The starting design is a nanobody (VHH) of 122 residues, modelled against a cupin domain-containing protein from Oscillospiraceae. The structures and binding outcomes here are all computed, and none has been measured.

Target sequence: MTLMCIPVGGDIGVEIHPDTDQCIRVEAGRAIVRMGACKDKLEHCHQLAAGDTVFVPCGTWHNICNVGSSPLKLSSIYVPPHHPRGTIHRTKAEAERAEH

Starting nanobody: QVQLQESGGGLVQAGGSLRLSCAASGNTDGIIMTGWYRQAPGKERELVAGIISNGETEYADSVKGRFTISRDNAKNTVYLQMNSLKPEDTAVYYCAVLQELRSRGGRVRLYWGQGTQVTVSS

The predicted pose of the binder on its target:
């Protein structure tokens, strides 16, 4: 479980996790989550309030932005995907290269 | 970079209506969300209404059913229609846009307008 605090008008940055799913819960504040298949096209947008949860499948580019008026507090859990991939990534650097 | 011009504020009697406008110009690419925020004296700034690039809207509970946010893409303008105004709606209203900037690696930035005063008298 990872805890994050995002300043007003900030974001976590565009990310991808090729080998794990991610469950993200808004603990405090208001956010927009953006998701997509391409780093340059995060076409799915949803607003989240405190208590809301979003599921980000592995291999999904995403960002989370603070659109509230106070610090955005998030918690996240990373889990292995239900459907194993055809290859096994052995290092974080190897997994990041595969993302590109 | 994006520039925001707000208009439509003023003095109005309780029960009346106002329409705020937020015209965006300059670099308008990558706008994810346009929102109206307000700040009353001695209070924190709060999100009143927002509209996302896909057209979804969100409202604060205190304004649901009275305020409507809308967008005219041809004019790059977002409106806030405020009906059934109450004295507690008195505040400075700020337009803000959340914009994704390719020059910042896809990071976002929140840009603010100058604010427009709304005063609701009893």
């Amino acid at each position: 479980m990872t805890l994050m605090c995002i300043p007003v008008g900030g974001d976590i940055g565009v990310e991808i996790h090729p080998d794990t799913d991610q469950c993200i819960r808004v603990e405090a504040g208001r956010a927009i989550v953006r998701m997509g298949a391409c780093k340059d096209k995060l076409e799915h947008c949803h607003q989240l309030a405190a208590g809301d949860t979003v599921f980000v499948p592995c291999g999904t580019w995403h960002n989370i932005c603070n659109v509230g008026s106070s610090p955005l507090k998030l918690s996240s859990i990373y889990v292995p995907p239900h459907h194993p991939r055809g290859t096994i990534h052995r290092t974080k650097a190897e997994a990041e290269r595969a993302e590109h | 970079q994006v520039q925001l011009q707000e208009s439509g504020g003023g003095l109005v009697q309780a029960g009346g209506s106002l329409r705020l406008s937020c015209a965006a110009s300059g670099n308008t690419d990558g706008i994810i969300m346009t929102g109206w925020y307000r700040q009353a004296p001695g209070k924190e700034r709060e999100l009143v209404a927002g509209i996302i690039s896909n057209g979804e809207t969100e409202y604060a509970d205190s304004v649901k059913g009275r305020f409507t946010i809308s967008r005219d893409n041809a004019k790059n303008t977002v409106y806030l229609q405020m009906n059934s105004l109450k004295p507690e709606d008195t505040a400075v209203y700020y337009c803000a846009v959340l914009q994704e900037l390719r020059s910042r690696g896809g990071r976002v930035r929140l840009y603010w307008g100058q604010g427009t005063q709304v005063t609701v008298s009893s």

Numbering runs sequentially along each chain, without an antibody numbering scheme. The nanobody lies across the target's strands and neighbouring loops. In CDR1, Ile32 and Met33 rest against the target's own Ile32. CDR2 meets target Cys45 and Gln47, and its Glu58 forms a salt bridge with target Arg30. CDR3 sets Leu98 against target Cys65 and Val67, pairs Glu100 with target Arg34 and Arg107 with target Asp11, and reaches target Gly9 through Leu110. Framework residues Tyr37 and Arg45 hydrogen-bond to target Val67 and Ser69. Each round makes substitutions in the best design so far and is judged against it.

How would S53G+L98P+R102K+L110V change the interaction with the target? It is predicted to weaken it greatly. Binder Ser53 and Arg102 only graze the target beforehand, while Leu98 covers target Cys65 and Val67 and Leu110 meets target Gly9. The variant has no reliable bound structure. Proline may distort the base of CDR3, but no substitution is tested separately.

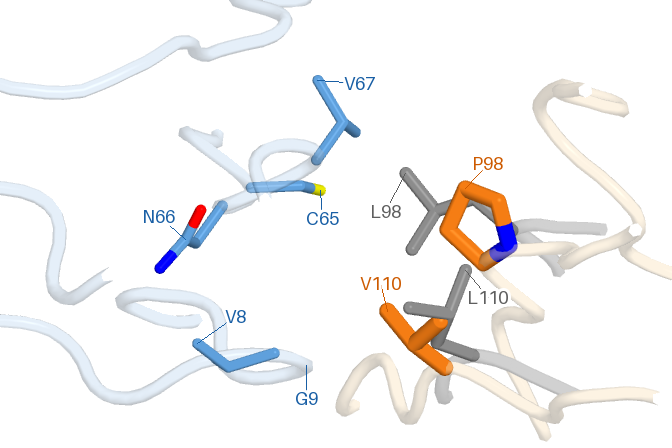
L98P and L110V near target Gly9, Cys65 and Val67, with old side chains in gray, new ones in orange and target residues in blue. The close-ups each come from a single predicted structure, whose polar contacts are dashed; the text goes by what most predictions agree on, which may be fewer bonds.

Suppose I32Y+E58S+G106N+L110D is swapped in. Would that be an upgrade? No, a large predicted downgrade, with no dependable placement on the target. Binder position 32 gains bulk beside target Ile32 and Arg34, position 58 gives up the charge that pairs with target Arg30, and position 110 turns acidic beside target Gly9. Any of these could contribute.

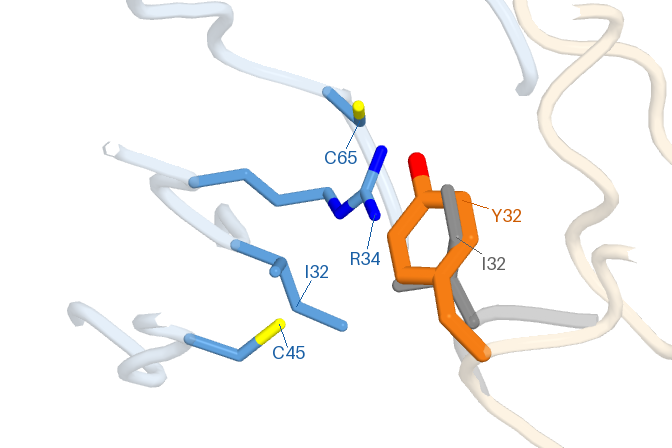
I32Y, laid onto the earlier design's pose, near target Ile32, Arg34 and Cys45.

What happens to affinity when E58Y is introduced? Predicted affinity rises sharply. In CDR2, Glu58 forms a salt bridge with target Arg30 and touches Gln47, whereas the tyrosine lies against Arg30. Binder Leu47 and Thr57 also gain backbone hydrogen bonds to target Ser69 and Gln47, respectively. An aromatic ring can sit well against arginine's flat, charged end, and here it seems to seat the nanobody better than the acid does. E58Y is carried forward.

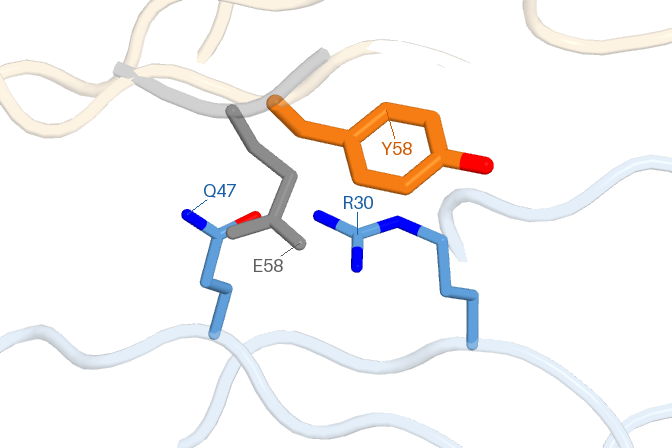
E58Y beside target Arg30 and Gln47.

Would dropping R109Y from the panel mean missing a better binder? No, predicted binding declines steeply. Both arginine and tyrosine at this CDR3 position only brush target Gly9. Binder Arg107 loses its contact with target Gly13, hinting at a small loop movement, but the contacts do not explain so large a fall.

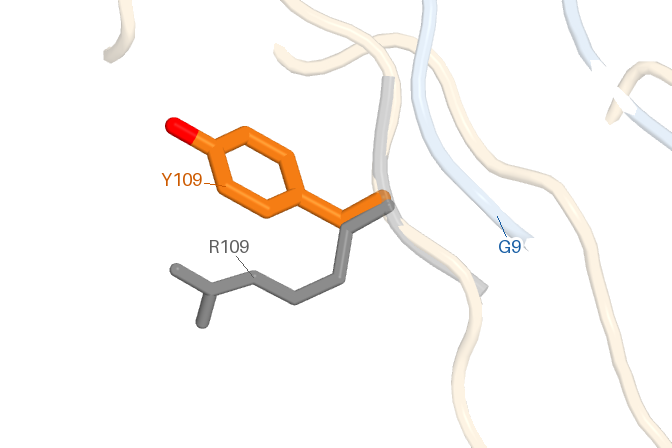
R109Y near target Gly9.

How would E56H+L98S+R102Y+L110I change the interaction? It would be much weaker by prediction, and the modelled complex is uncertain. The substitutions alter binder Glu56 at target Gln47, Leu98 at target Cys65, Leu110 at target Gly9 and the peripheral Arg102. A small polar serine may cover Cys65 poorly, though its share of the loss is unknown.

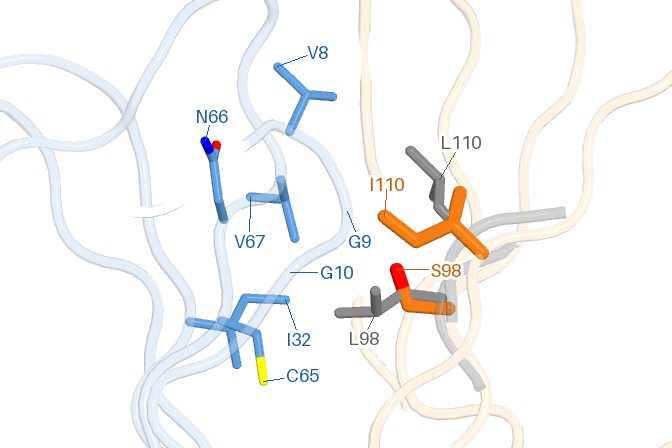
L110I and L98S, laid onto the earlier design's pose, near target Gly9, Ile32, Cys65 and Val67.

Would swapping in I52N+E56T+R107H+L110S be an upgrade for binding? No, the prediction is a severe downgrade, without a trustworthy bound arrangement. Polar side chains replace binder Ile52, which lies against target Ile32 and Gln47, and Leu110, which meets target Gly9. Histidine, shorter and mostly neutral, is also an unlikely stand-in for Arg107 at target Asp11. These possible costs cannot be separated.

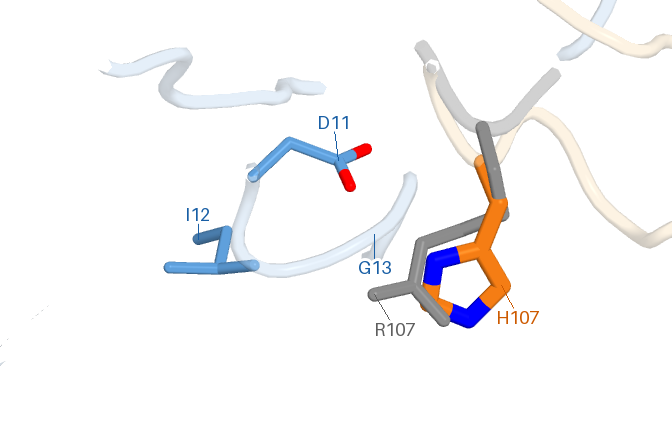
R107H near target Asp11, Ile12 and Gly13.

What happens to affinity with N54R? Computed affinity falls a long way. In CDR2, Asn54 hydrogen-bonds to the backbone of target Cys45, while the longer arginine reaches the backbone of Glu43 instead. The backbone bonds from binder Leu47 to target Ser69 and binder Thr57 to target Gln47 disappear, suggesting that the cost lies in how the whole nanobody sits.

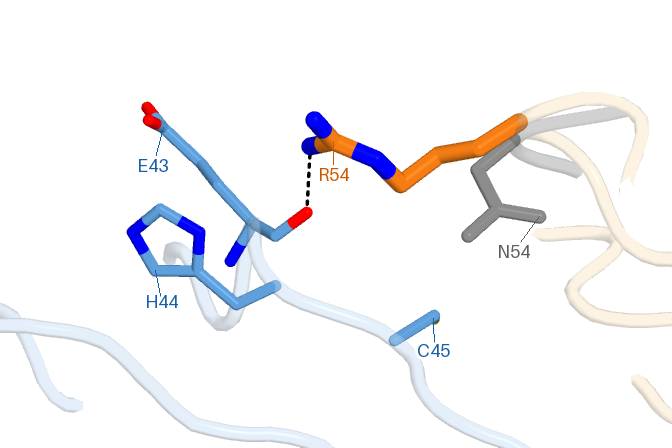
N54R near target Glu43, His44 and Cys45.

Would leaving out R107S mean passing up a better binder? No, it is expected to bind far worse. Arg107 in CDR3 forms a salt bridge with target Asp11, hydrogen-bonds to its backbone and lies against Gly13. Serine scarcely reaches Asp11, and binder Leu47 also loses its bond to target Ser69. This loop of the target appears to favor a long, positive side chain.

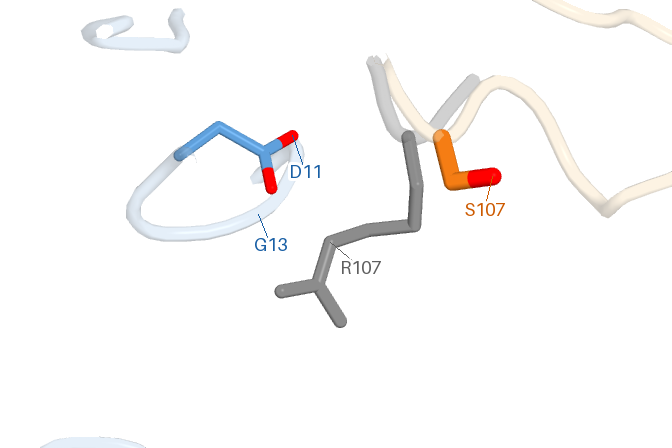
R107S beside target Asp11 and Gly13.

How would I52V change the interaction? It likely wouldn't change it, according to the prediction. Valine keeps this CDR2 position's contacts with target Ile32 and Gln47, so a branched hydrophobic side chain one carbon smaller seems sufficient. Ile52 stays.

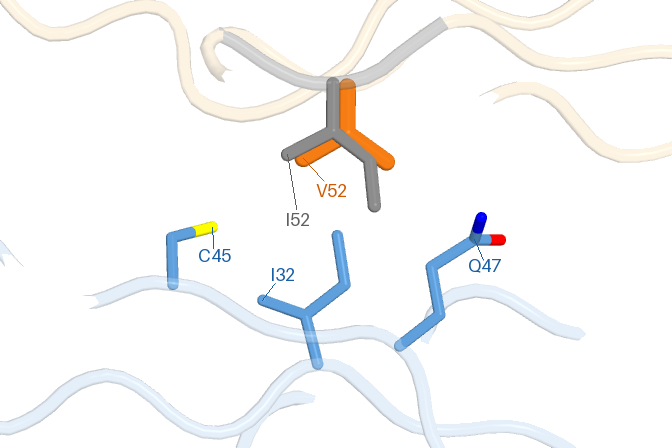
I52V near target Ile32, Cys45 and Gln47.

Suppose I32L+G106N+V108S+R109Y goes in. Is that an upgrade? Yes, a predicted upgrade. Binder Leu32 keeps the contact with target Arg34 but trades target Ile32 for Cys45, while binder Leu98 now reaches target Ile32. In CDR3, Asn106 hydrogen-bonds to the backbone of target Lys39, something glycine has no side chain to do. Ser108 retains valine's backbone bond to target Asp11 and its contact with Cys65. Tyr109 only skims target Gly9, and Arg107 loses its bond to the target backbone but keeps its salt bridge.

No single substitution can take the credit. R109Y fares badly alone, so its effect either depends on its neighbours or is outweighed here. All four are carried forward.

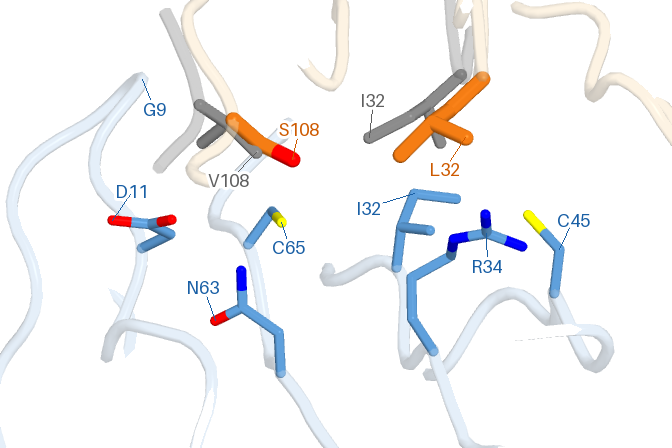
V108S and I32L near target Asp11, Ile32, Arg34, Cys45 and Cys65.

What happens to affinity when N54S+Y58D+E100F+S108Q is introduced? Predicted affinity drops heavily, and no convincing complex emerges. The binder gives up the ring against target Arg30 and the acid paired with target Arg34, while its residues at target Cys45 and Asp11 also change. Losing both arginine partners is a plausible but unproven cause.

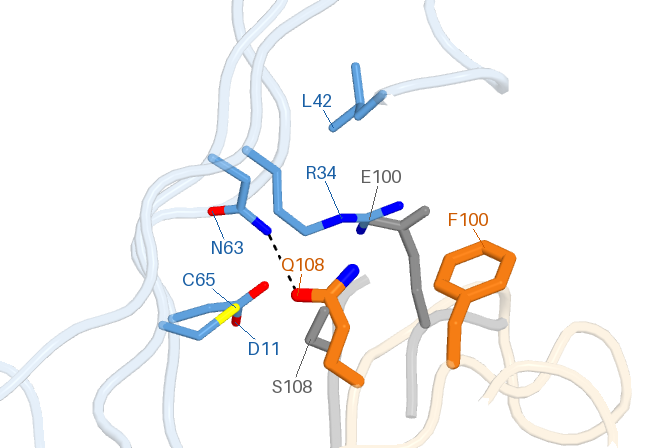
S108Q and E100F near target Asp11, Arg34 and Cys65.

Would dropping G105L mean missing a better binder? No, modelled binding is far poorer. Gly105 in CDR3 just touches target Val14, and leucine finds no stable contact. Binder Asn106 switches its hydrogen bond from target Lys39 to Asp40, and binder Leu47 loses its bond to target Ser69. Added contacts from binder Tyr37 to target Val67 and binder Ser108 to target Asp11 do not compensate. The loop may need glycine's flexibility.

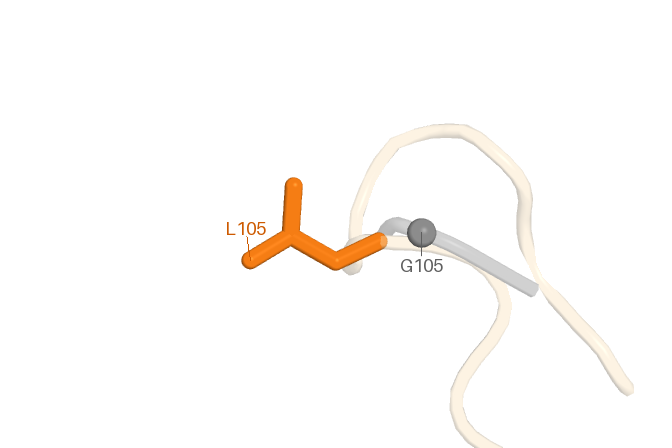
G105L, with no target residue close enough to be drawn.

How would I52M+S53Q+E56S+R107L change the interaction? It is computed to weaken it markedly, leaving the nanobody's position unresolved. The CDR2 substitutions face target Ile32 and the stretch from Cys45 to Gln47, and leucine cannot keep the salt bridge from binder position 107 to target Asp11. That fits the R107S result, although CDR2 may contribute too.

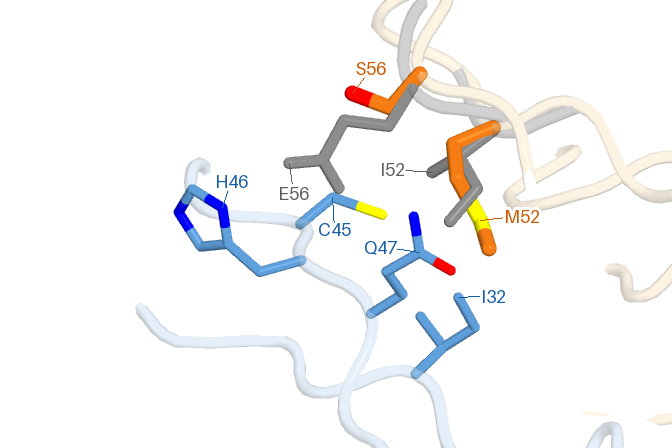
I52M and E56S, laid onto the earlier design's pose, near target Ile32, His46 and Gln47.

Would swapping in M33W be an upgrade? Yes, predicted binding improves. Both methionine and tryptophan at this CDR1 position lie against target Ile32 and Val67, and the broad, rigid ring probably covers that hydrophobic patch more fully. Binder Ile52 gains a contact with target His46. Binder Asn54 loses its bond to target Cys45, so that bond appears dispensable. M33W is carried forward.

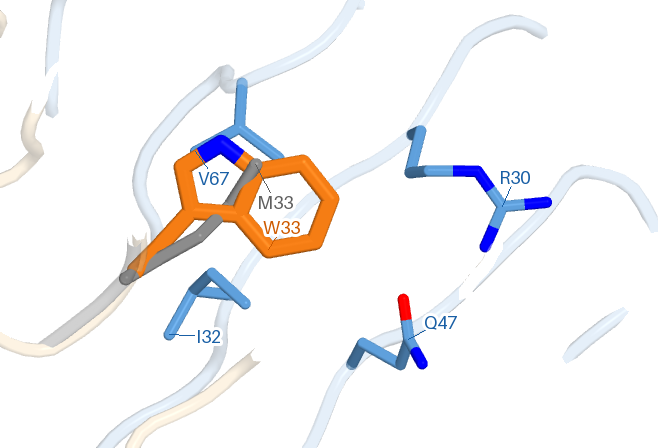
M33W near target Arg30, Ile32, Gln47 and Val67.

What happens to affinity with W33R? Expected affinity plunges, and the variant cannot be placed on the target with any certainty. Arginine puts a charge where tryptophan covers target Ile32 and Val67. Burying that charge, with target Arg30 nearby, is probably costly.

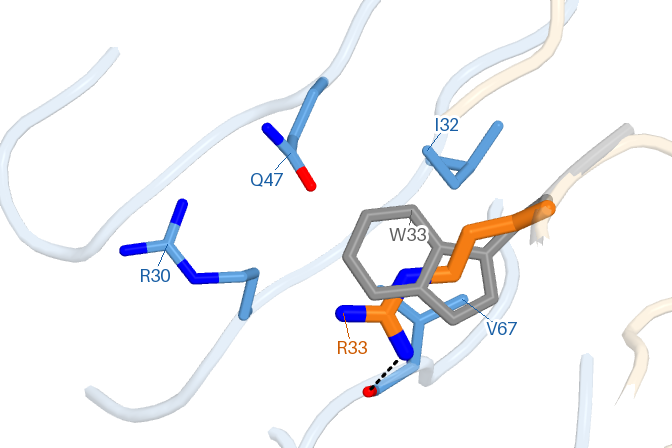
W33R near target Arg30, Ile32, Gln47 and Val67.

Would omitting Y58R mean overlooking a better binder? No, predicted binding declines. The arginine leaves target Arg30, lies against Gln47 and forms a salt bridge with target Asp52, but it also approaches the like charge of target Arg90. Binder Trp33 gains a hydrogen bond to target Gln47 while Thr57 loses its own, and binder Leu32 and Ile52 lose contact with target Cys45 and Ile32, respectively. The new bonds apparently fail to offset the repulsion and lost packing.

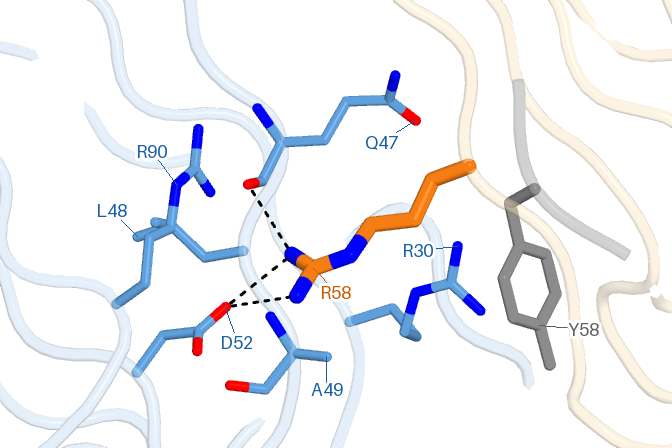
Y58R among target Arg30, Gln47, Asp52 and Arg90.

How would W33Y+Y58G+L98F+R107Y change the interaction? It would weaken it substantially in the prediction. The nanobody shifts, with binder Tyr33 still on target Ile32 and Val67 and binder Phe98 leaving target Ile32 to spread toward Gly9 and Asn66. Binder Asn106 picks up contacts with target Val14. However, binder Gly58 hardly meets target Arg30, Tyr107 touches target Asp11 without a salt bridge, and Thr57 loses its bond to target Gln47. These losses may outweigh the added contacts, though no substitution can be singled out.

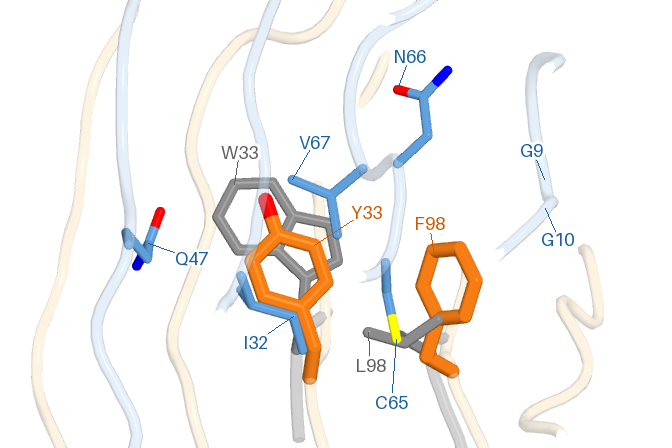
L98F and W33Y near target Gly9, Ile32, Cys65 and Val67.

Suppose Y109T is swapped in. Would that be an upgrade? No, the prediction is more of a wash. Where tyrosine only brushes target Gly9, threonine hydrogen-bonds to its backbone. Binder Leu110 adds a backbone bond to Gly9 and a contact with target Val67. Such bonds may merely replace ones made to water, and Tyr109 stays.

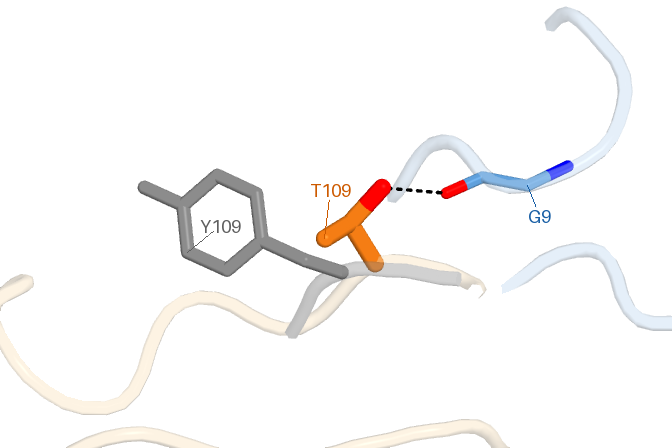
Y109T beside target Gly9.

The best design overall carries I32L+M33W+E58Y+G106N+V108S+R109Y. It is predicted to bind far better than the starting design, and its interface is modelled with confidence.

Final nanobody: QVQLQESGGGLVQAGGSLRLSCAASGNTDGILWTGWYRQAPGKERELVAGIISNGETYYADSVKGRFTISRDNAKNTVYLQMNSLKPEDTAVYYCAVLQELRSRGNRSYLYWGQGTQVTVSS

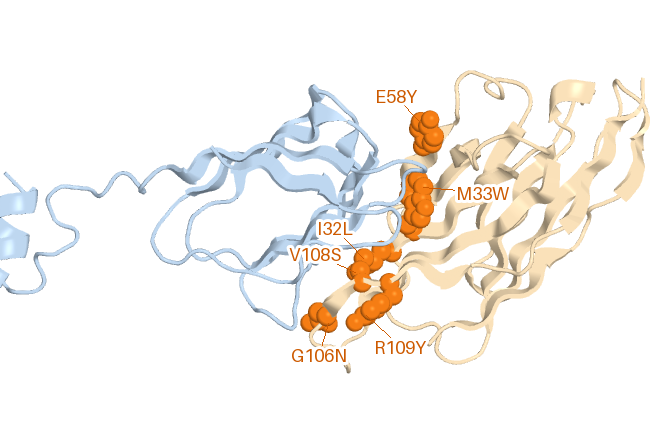
The whole final complex, with the target in pale blue, the binder in pale orange and side chains that differ from the start as orange spheres.

The predictions favor a binder that covers target Ile32, Cys65 and Val67 with hydrophobic side chains: tryptophan at binder position 33, leucine at 98, and isoleucine or valine at 52. At target Arg30, they prefer tyrosine in position 58 to either glutamate or arginine. At target Asp11, they favor the long, positive Arg107.

The best design also keeps Glu100 paired with target Arg34, Leu32 against target Arg34 and Cys45, Asn106 bonded to target Lys39, and Leu110 against target Gly9, although none of these positions is tested alone. Backbone hydrogen bonds from binder Leu47, Thr57 and Ser108 to target Ser69, Gln47 and Asp11 appear to help seat it.

The changes to avoid, by these predictions, are a positive charge at 33, arginine at 54, leucine in place of Gly105, and loss of the charge at 107. Position 109 gives mixed results and is best judged together with its neighbours. An added hydrogen bond or salt bridge is not enough for a predicted gain, particularly when it disturbs contacts already in place.